The target was a winged helix-turn-helix domain-containing protein from Bacteroidota, with the sequence: HVQQLTEREACLIEYLYLNHNQLLKRDQILMSVWKKDDYFTGRSMDVFISRLRKYFNSDPKIKIESVRNIGLEFKIEKP

The starting binder was a nanobody, numbered sequentially along its chain: QVQLQESGGGLVQAGGSLRLSCAASRSSISNYTMNWYRQPPGMQRELVATIFIIGTIKYADSVKGRFTISRDRARNTVYLQMNSLKPEDTGVYYCNAETFVLPGLLREEYWGQGTQVTVSS

This is the structural model for those sequences.
């Protein structure tokens, strides 16, 4: 089952992929994808991250790891 | 599934300019990383320019400063402005759209039919 992404999801996934295996600060992600880093865009990002984690749940090579109060890292293991 | 149609190719003298267009249908270009490739006579297809979904742009070294990629979301079209053309820029230019699909972070790619660019000395 191939899942088509919304525009925001596609943009977020692309950004995370281009910066995979690097710790990305929360405000860095918000400014890049949403072009602003306020409370509401932060909450929107959290919802998208939660959905992305579910998409990758069955693939052990792909993880979105959070670092408390700092940011997150999109980890991809190559075969 | 996006469909792509290139236009704007032709014959031009060295030093001249051309603007290629890649009109998209059936899907918005906003969901895709958009690329221009070219295939010189007798050679492999090579990447020329990319505009990522997020808007970041990258160019092959051989065209930096001479070519400009852009997109017009309202017209659902991507452009390649080619200035200071050289005979080595001759080839078939292809528009390419790519995106991730889930599960598995697979890439889907879509290609146009190509438009010929010929640069005479």
């Amino acid at each position: 089952h191939v899942q088509q992404l919304t525009e925001r999801e596609a943009c977020l996934i692309e950004y995370l992929y281009l910066n995979h295996n690097q710790l990305l600060k929360r405000d860095q992600i918000l400014m890049s994808v949403w072009k602003k880093d306020d409370y509401f865009t932060g909450r929107s990002m959290d919802v998208f991250i939660s959905r992305l984690r579910k998409y990758f749940n069955s693939d052990p090579k792909i993880k979105i790891e959070s670092v408390r109060n700092i940011g997150l890292e999109f980890k991809i293991e190559k075969p | 599934q996006v469909q792509l149609q290139e236009s704007g190719g032709g014959l031009v003298q060295a030093g001249g300019s051309l603007r290629l267009s890649c009109a998209a249908s059936r899907s918005s270009i906003s969901n895709y990383t958009m690329n221009w490739y070219r295939q010189p006579p007798g050679m492999q297809r090579e990447l020329v320019a990319t505009i990522f979904i997020i808007g970041t742009i990258k160019y092959a070294d051989s065209v930096k400063g001479r070519f400009t990629i852009s997109r017009d979301r309202a017209r659902n079209t991507v452009y390649l402005q080619m200035n200071s053309l050289k005979p080595e820029d001759t080839g078939v230019y292809y528009c390419n759209a790519e995106t991730f699909v889930l599960p598995g972070l697979l890439r889907e790619e879509y290609w146009g039919q190509g438009t010929q660019v010929t640069v005479s000395s």

All structures and effects on binding were predicted by computation rather than measured.

The first mutant was I53K+L105V. Binder Ile53, in CDR2, lay against target Ala10, Cys11 and Glu14, while binder Leu105, in CDR3, met target Tyr17, Phe56, Ile62 and Phe74. Under these mutations, predicted affinity moved downward. No reliable binding pose emerged. A charge beside small nonpolar residues, a shorter reach toward the aromatic rings, or both may have been responsible.

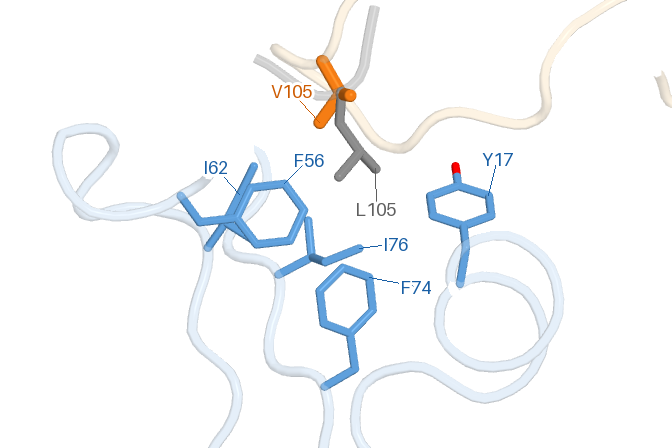
L105V overlaid on the baseline pose near target Tyr17, Phe56 and Phe74, with the old side chain gray, the new one orange and target residues blue. Here and below, any dashes link polar atoms that lie close in one sampled model; only those that persist from model to model count as bonds in the text.

L102G+L105G removed the side chains of binder Leu105 and Leu102. The latter had touched target Leu5, Tyr55 and Phe56 and shared a backbone hydrogen bond with target Gln3. For this binder, the pair was predicted to hinder binding. The mutant could not be placed with confidence, plausibly because glycines both reduced the nonpolar surface and loosened the loop.

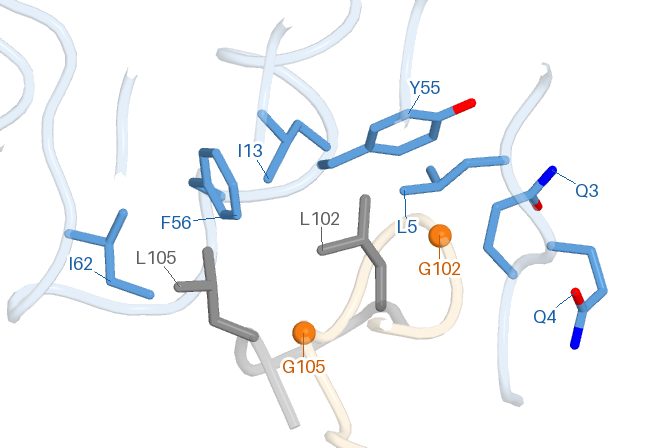
L102G+L105G overlaid on the baseline pose near target Leu5, Tyr55, Phe56 and Ile62.

L102N changed only the binder leucine facing target Leu5, Tyr55 and Phe56. Were it adopted, the target was expected to be held more weakly. The pose was again uncertain. Asparagine is close to leucine in shape, so the likely cost was that of burying a polar amide among hydrophobic groups.

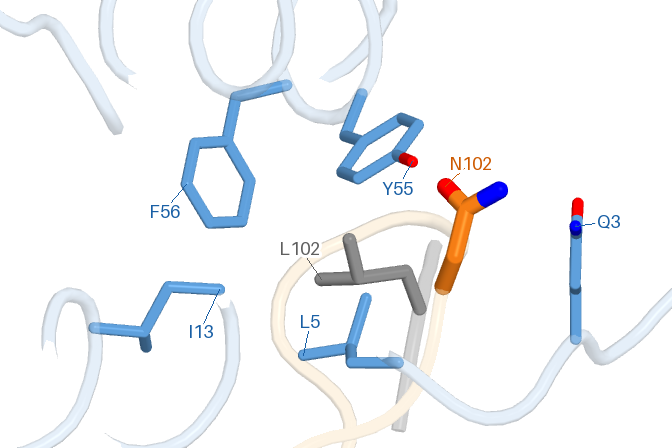
L102N beside target Gln3, Leu5, Tyr55 and Phe56.

I54F+R107S altered binder Ile54, which rested on target Cys11, Tyr15 and Ser32, and binder Arg107, which only grazed target Tyr17. Under this pair, computed affinity fell. With no dependable pose to inspect, the effect of the larger ring could not be separated from that of exchanging arginine for a small polar residue.

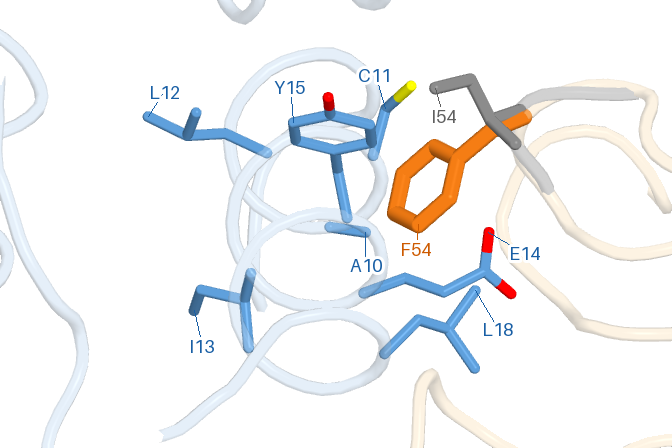
I54F overlaid on the baseline pose near target Cys11, Glu14, Tyr15 and Leu18.

L102F+G104N enlarged the binder leucine beside target Leu5, Tyr55 and Phe56, and replaced binder Gly104, which had no lasting contact. The combination was modelled as hindering binding, and it gave no well-defined complex. Phenylalanine may have been too bulky, or the loop may have relied on the backbone freedom of glycine.

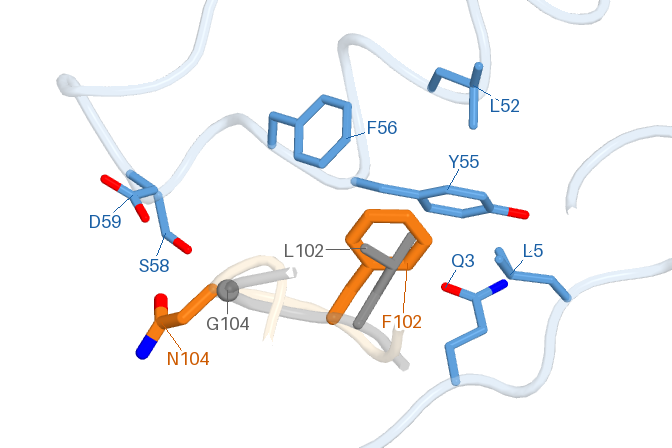
L102F+G104N beside target Leu5, Tyr55, Phe56 and Asp59.

N31L replaced a CDR1 asparagine that lay against target Glu7. Were it adopted, the target was predicted to be held more tightly, and the mutant became the baseline. Binder Leu31 still touched the same glutamate, so no new partner explained the gain. Leucine perhaps suited the aliphatic stem of that side chain better.

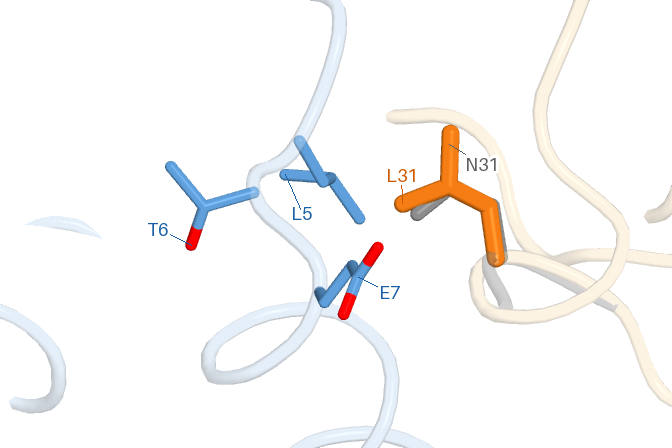
N31L beside target Leu5, Thr6 and Glu7.

F100P+L105N changed binder Phe100, which covered target Ile13 and Tyr17, and binder Leu105, then touching target Phe56, Ile62 and Phe74. Under these mutations, predicted affinity dropped sharply. No pose could be trusted. Two hydrophobic anchors had probably been lost together, and proline may also have distorted CDR3.

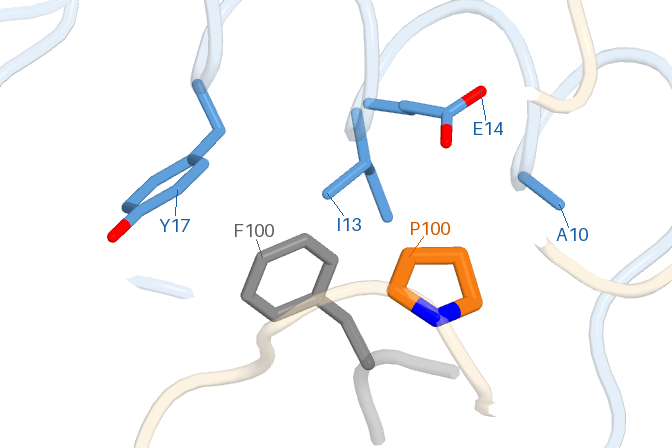
F100P beside target Ile13, Glu14 and Tyr17.

L102N+G104V replaced binder Leu102, then among target Leu5, Ile13, Tyr55 and Phe56, and binder Gly104, which brushed target Phe56 and Ile62. For this binder, the pair was predicted to hinder binding severely. The complex was poorly defined. This agreed with the result for L102N alone, although the change of baseline left any additional cost of valine uncertain.

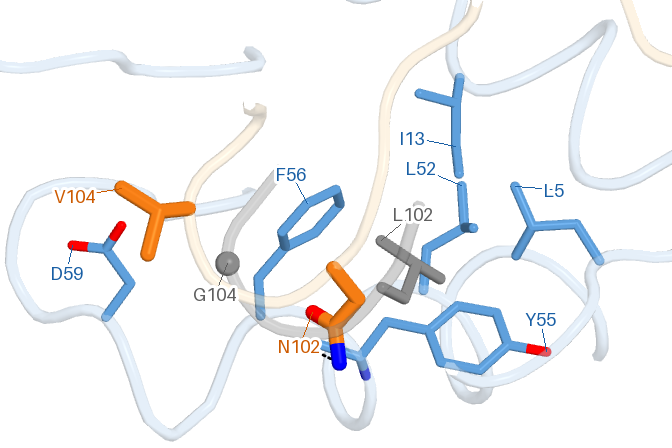
L102N+G104V beside target Leu5, Ile13, Tyr55 and Phe56.

T33R+L102I changed the same leucine together with binder Thr33, a CDR1 residue hydrogen-bonded to target Glu14. With both adopted, a tighter hold on the target was expected, and they were carried forward. Binder Arg33 formed a salt bridge with target Glu14. Binder Ile102 kept the hydrophobic partners of leucine, leaned on target Gln3 and restored the backbone hydrogen bond to it seen in the starting design. Either charge pairing or the fit of the differently branched side chain could have supplied the gain.

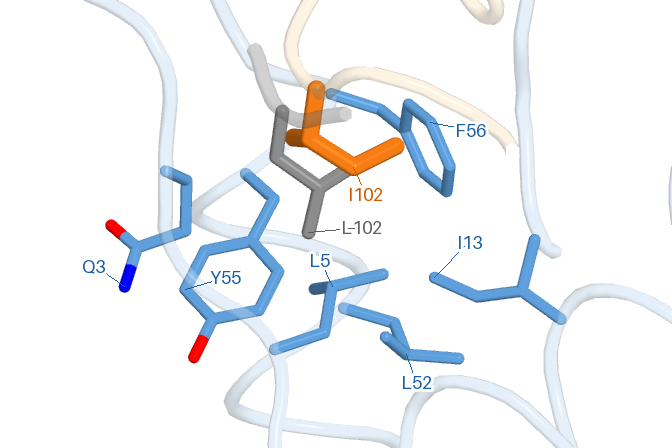
L102I beside target Gln3, Leu5, Ile13, Tyr55 and Phe56.

F52D+L105F altered binder Phe52, a CDR2 residue lying across target Glu14 and Leu18, and binder Leu105, then against target Phe56, Ile62, Phe74 and Ile76. Under this pair, computed affinity moved steeply downward. No convincing pose was found. Aspartate would have brought a like charge toward target Glu14, while phenylalanine may have crowded the space that leucine had filled.

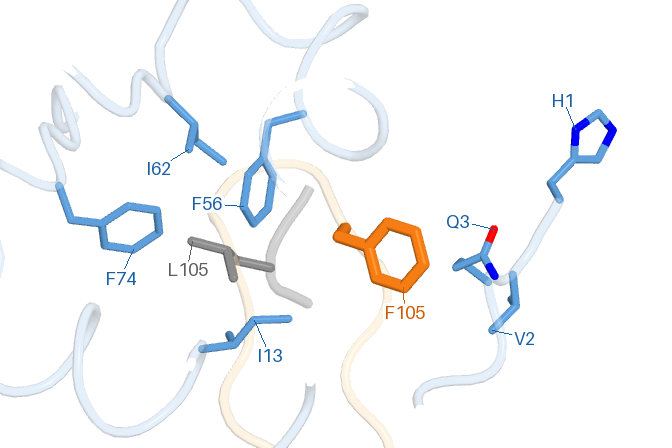
L105F overlaid on the baseline pose near target Phe56, Ile62 and Phe74.

I54F+R107L replaced binder Ile54, still on target Cys11, Tyr15 and Ser32, and binder Arg107, at the edge of target Tyr17. For this binder, the pair was predicted to help binding, and it entered the baseline. Binder Phe54 lay against target Glu14, Tyr15 and Leu18, and its backbone kept a hydrogen bond to target Glu14 while adding one to Lys35. Binder Leu107 made no persistent contact, and binder Ile102 lost touch with target Ile13. The new CDR2 contacts offered a plausible explanation, but I54F had fared poorly alongside R107S, so the outcome apparently depended on residue 107 or on the mutations acquired since.

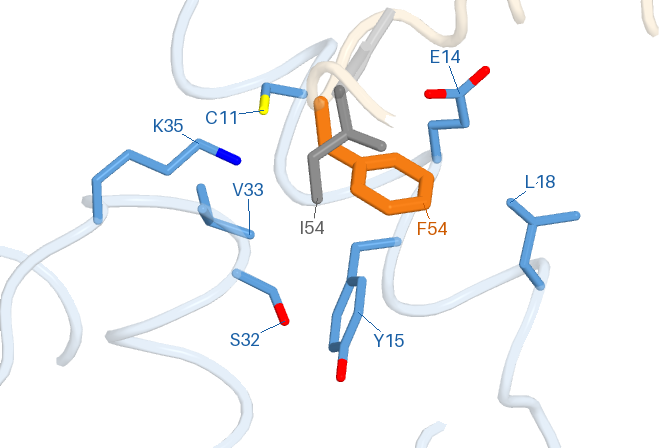
I54F beside target Glu14, Tyr15, Leu18 and Lys35.

L31S+T99P changed binder Leu31, next to target Glu7, and binder Thr99, a CDR3 residue without a stable partner. Were these adopted, the target was expected to be held far more weakly. The binder had no reliable placement. Serine may have surrendered useful packing, and proline may have bent the backbone leading into the contact residues of CDR3.

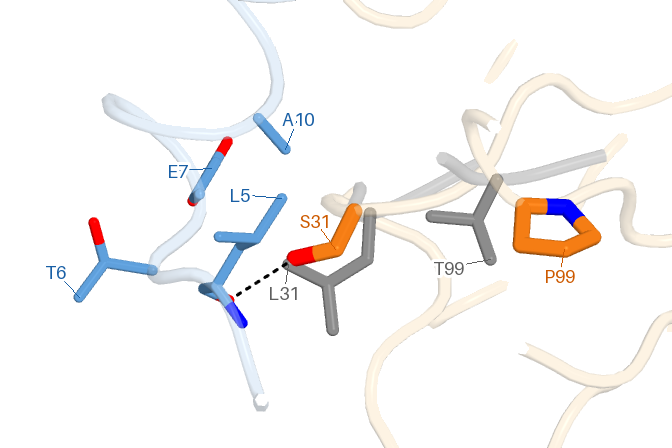
L31S+T99P with target Leu5, Thr6, Glu7 and Ala10.

R33Y+F52H replaced binder Arg33, salt-bridged to target Glu14, and binder Phe52, which covered target Glu14 and Leu18. Under these mutations, predicted affinity fell greatly, and the pose was unresolved. Tyrosine could not supply the positive charge and histidine offered a smaller, more polar ring, so both probably matched this helix less well.

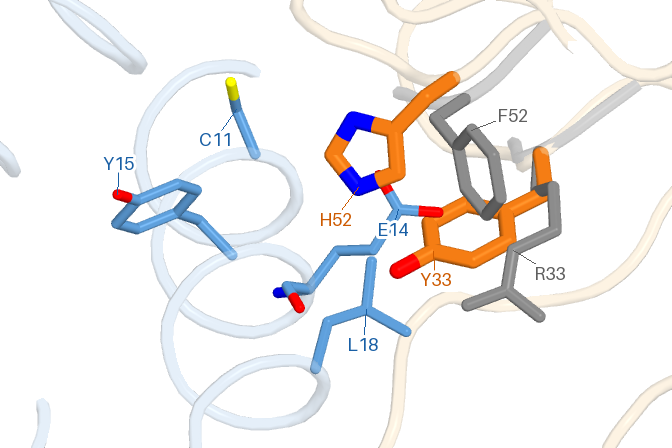
R33Y+F52H overlaid on the baseline pose near target Glu14 and Leu18.

T99R+F100Y changed binder Thr99, still without a steady contact, and binder Phe100, then on target Ile13, Glu14 and Tyr17. The pair was computed to help binding, and this mutant became the baseline. Binder Tyr100 retained the same partners, while binder Arg99 only skimmed target Val2, so the contacts did not explain the gain. A hydroxyl exposed to water or an effect on loop shape remained possible.

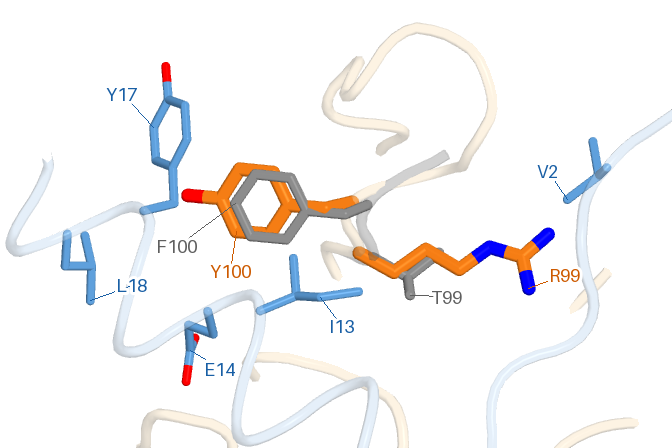
T99R+F100Y beside target Val2, Ile13, Glu14 and Tyr17.

F54P removed the aromatic binder side chain lying against target Glu14, Tyr15 and Leu18. Were it adopted, a weaker hold on the target was predicted. Binder Pro54 touched target Cys11, Glu14 and Tyr15 and kept the backbone bond to Lys35, but lost the Leu18 contact and the bond to Glu14. Its smaller size and lack of a backbone NH were the likely causes. A new hydrogen bond from binder Ser28 to target Glu7 evidently did not compensate.

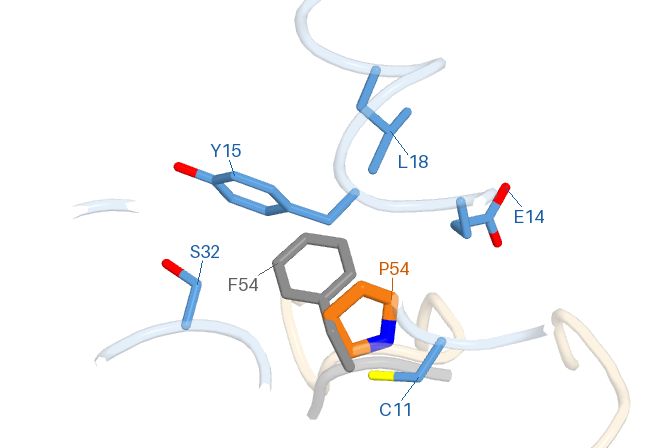
F54P beside target Cys11, Glu14, Tyr15 and Leu18.

F52Y+V101I modified binder Phe52, on target Glu14 and Leu18, and binder Val101, on target Val2. Under this pair, predicted affinity scarcely moved, and the baseline was retained. Both new residues kept the old partners, suggesting that the added hydroxyl and methyl groups were tolerated without contributing much.

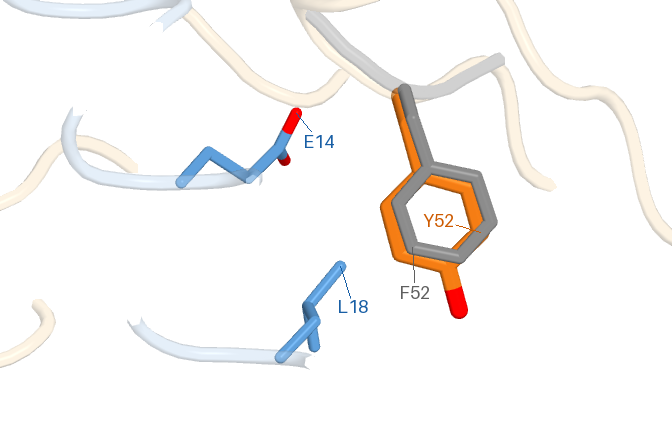
F52Y beside target Glu14 and Leu18.

I53P+Y100Q replaced binder Ile53, which touched target Ala10, Cys11 and Glu14 and bonded to the last through its backbone, and binder Tyr100, on target Ile13, Glu14 and Tyr17. For this binder, the pair was predicted to hinder binding greatly. No credible pose remained. Proline probably removed the backbone hydrogen bond, while glutamine lacked the broad face of an aromatic ring.

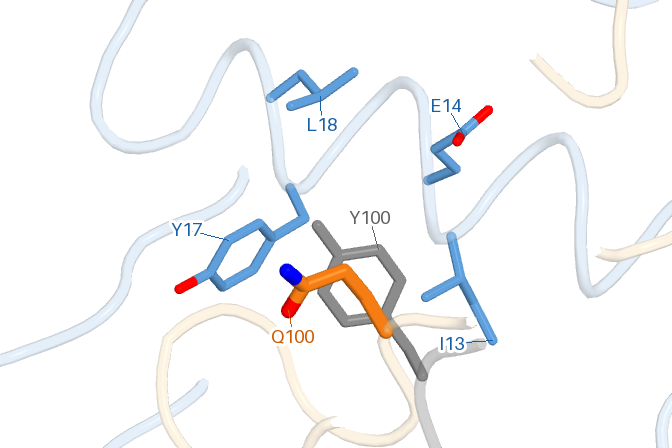
Y100Q overlaid on the baseline pose near target Ile13, Glu14 and Tyr17.

The best design overall carried N31L+T33R+I54F+T99R+F100Y+L102I+R107L. It had a confidently modelled interface and was predicted to bind far better than the starting nanobody.

Its sequence was: QVQLQESGGGLVQAGGSLRLSCAASRSSISLYRMNWYRQPPGMQRELVATIFIFGTIKYADSVKGRFTISRDRARNTVYLQMNSLKPEDTGVYYCNAERYVIPGLLLEEYWGQGTQVTVSS

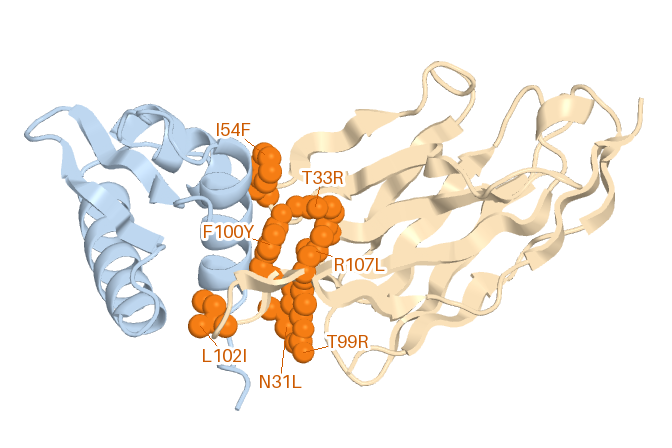
The final complex, with the target pale blue, the binder pale orange and side chains differing from the start as orange spheres.

Taken together, the predictions favored a binder that surrounded target Glu14 and covered the hydrophobic surface nearby. That glutamate received a salt bridge from binder Arg33 and backbone hydrogen bonds from binder Ile53 and Phe54, whose side chains rested on the same helix. Binder positions 52 and 100 were best served by phenylalanine or tyrosine, and position 31 by leucine against target Glu7. In CDR3, medium-sized aliphatic side chains were favored: isoleucine or leucine at 102, against target Tyr55 and Phe56, and leucine at 105, among target Tyr17, Phe56, Ile62 and Phe74.

The predictions disfavored mutants with small, polar or aromatic residues at binder positions 102 and 105, aspartate or histidine at 52, lysine at 53, glutamine at 100, or proline at 53, 54, 99 or 100. Only N31L, L102N and F54P were examined alone, so the other preferences remained inferences from paired mutations.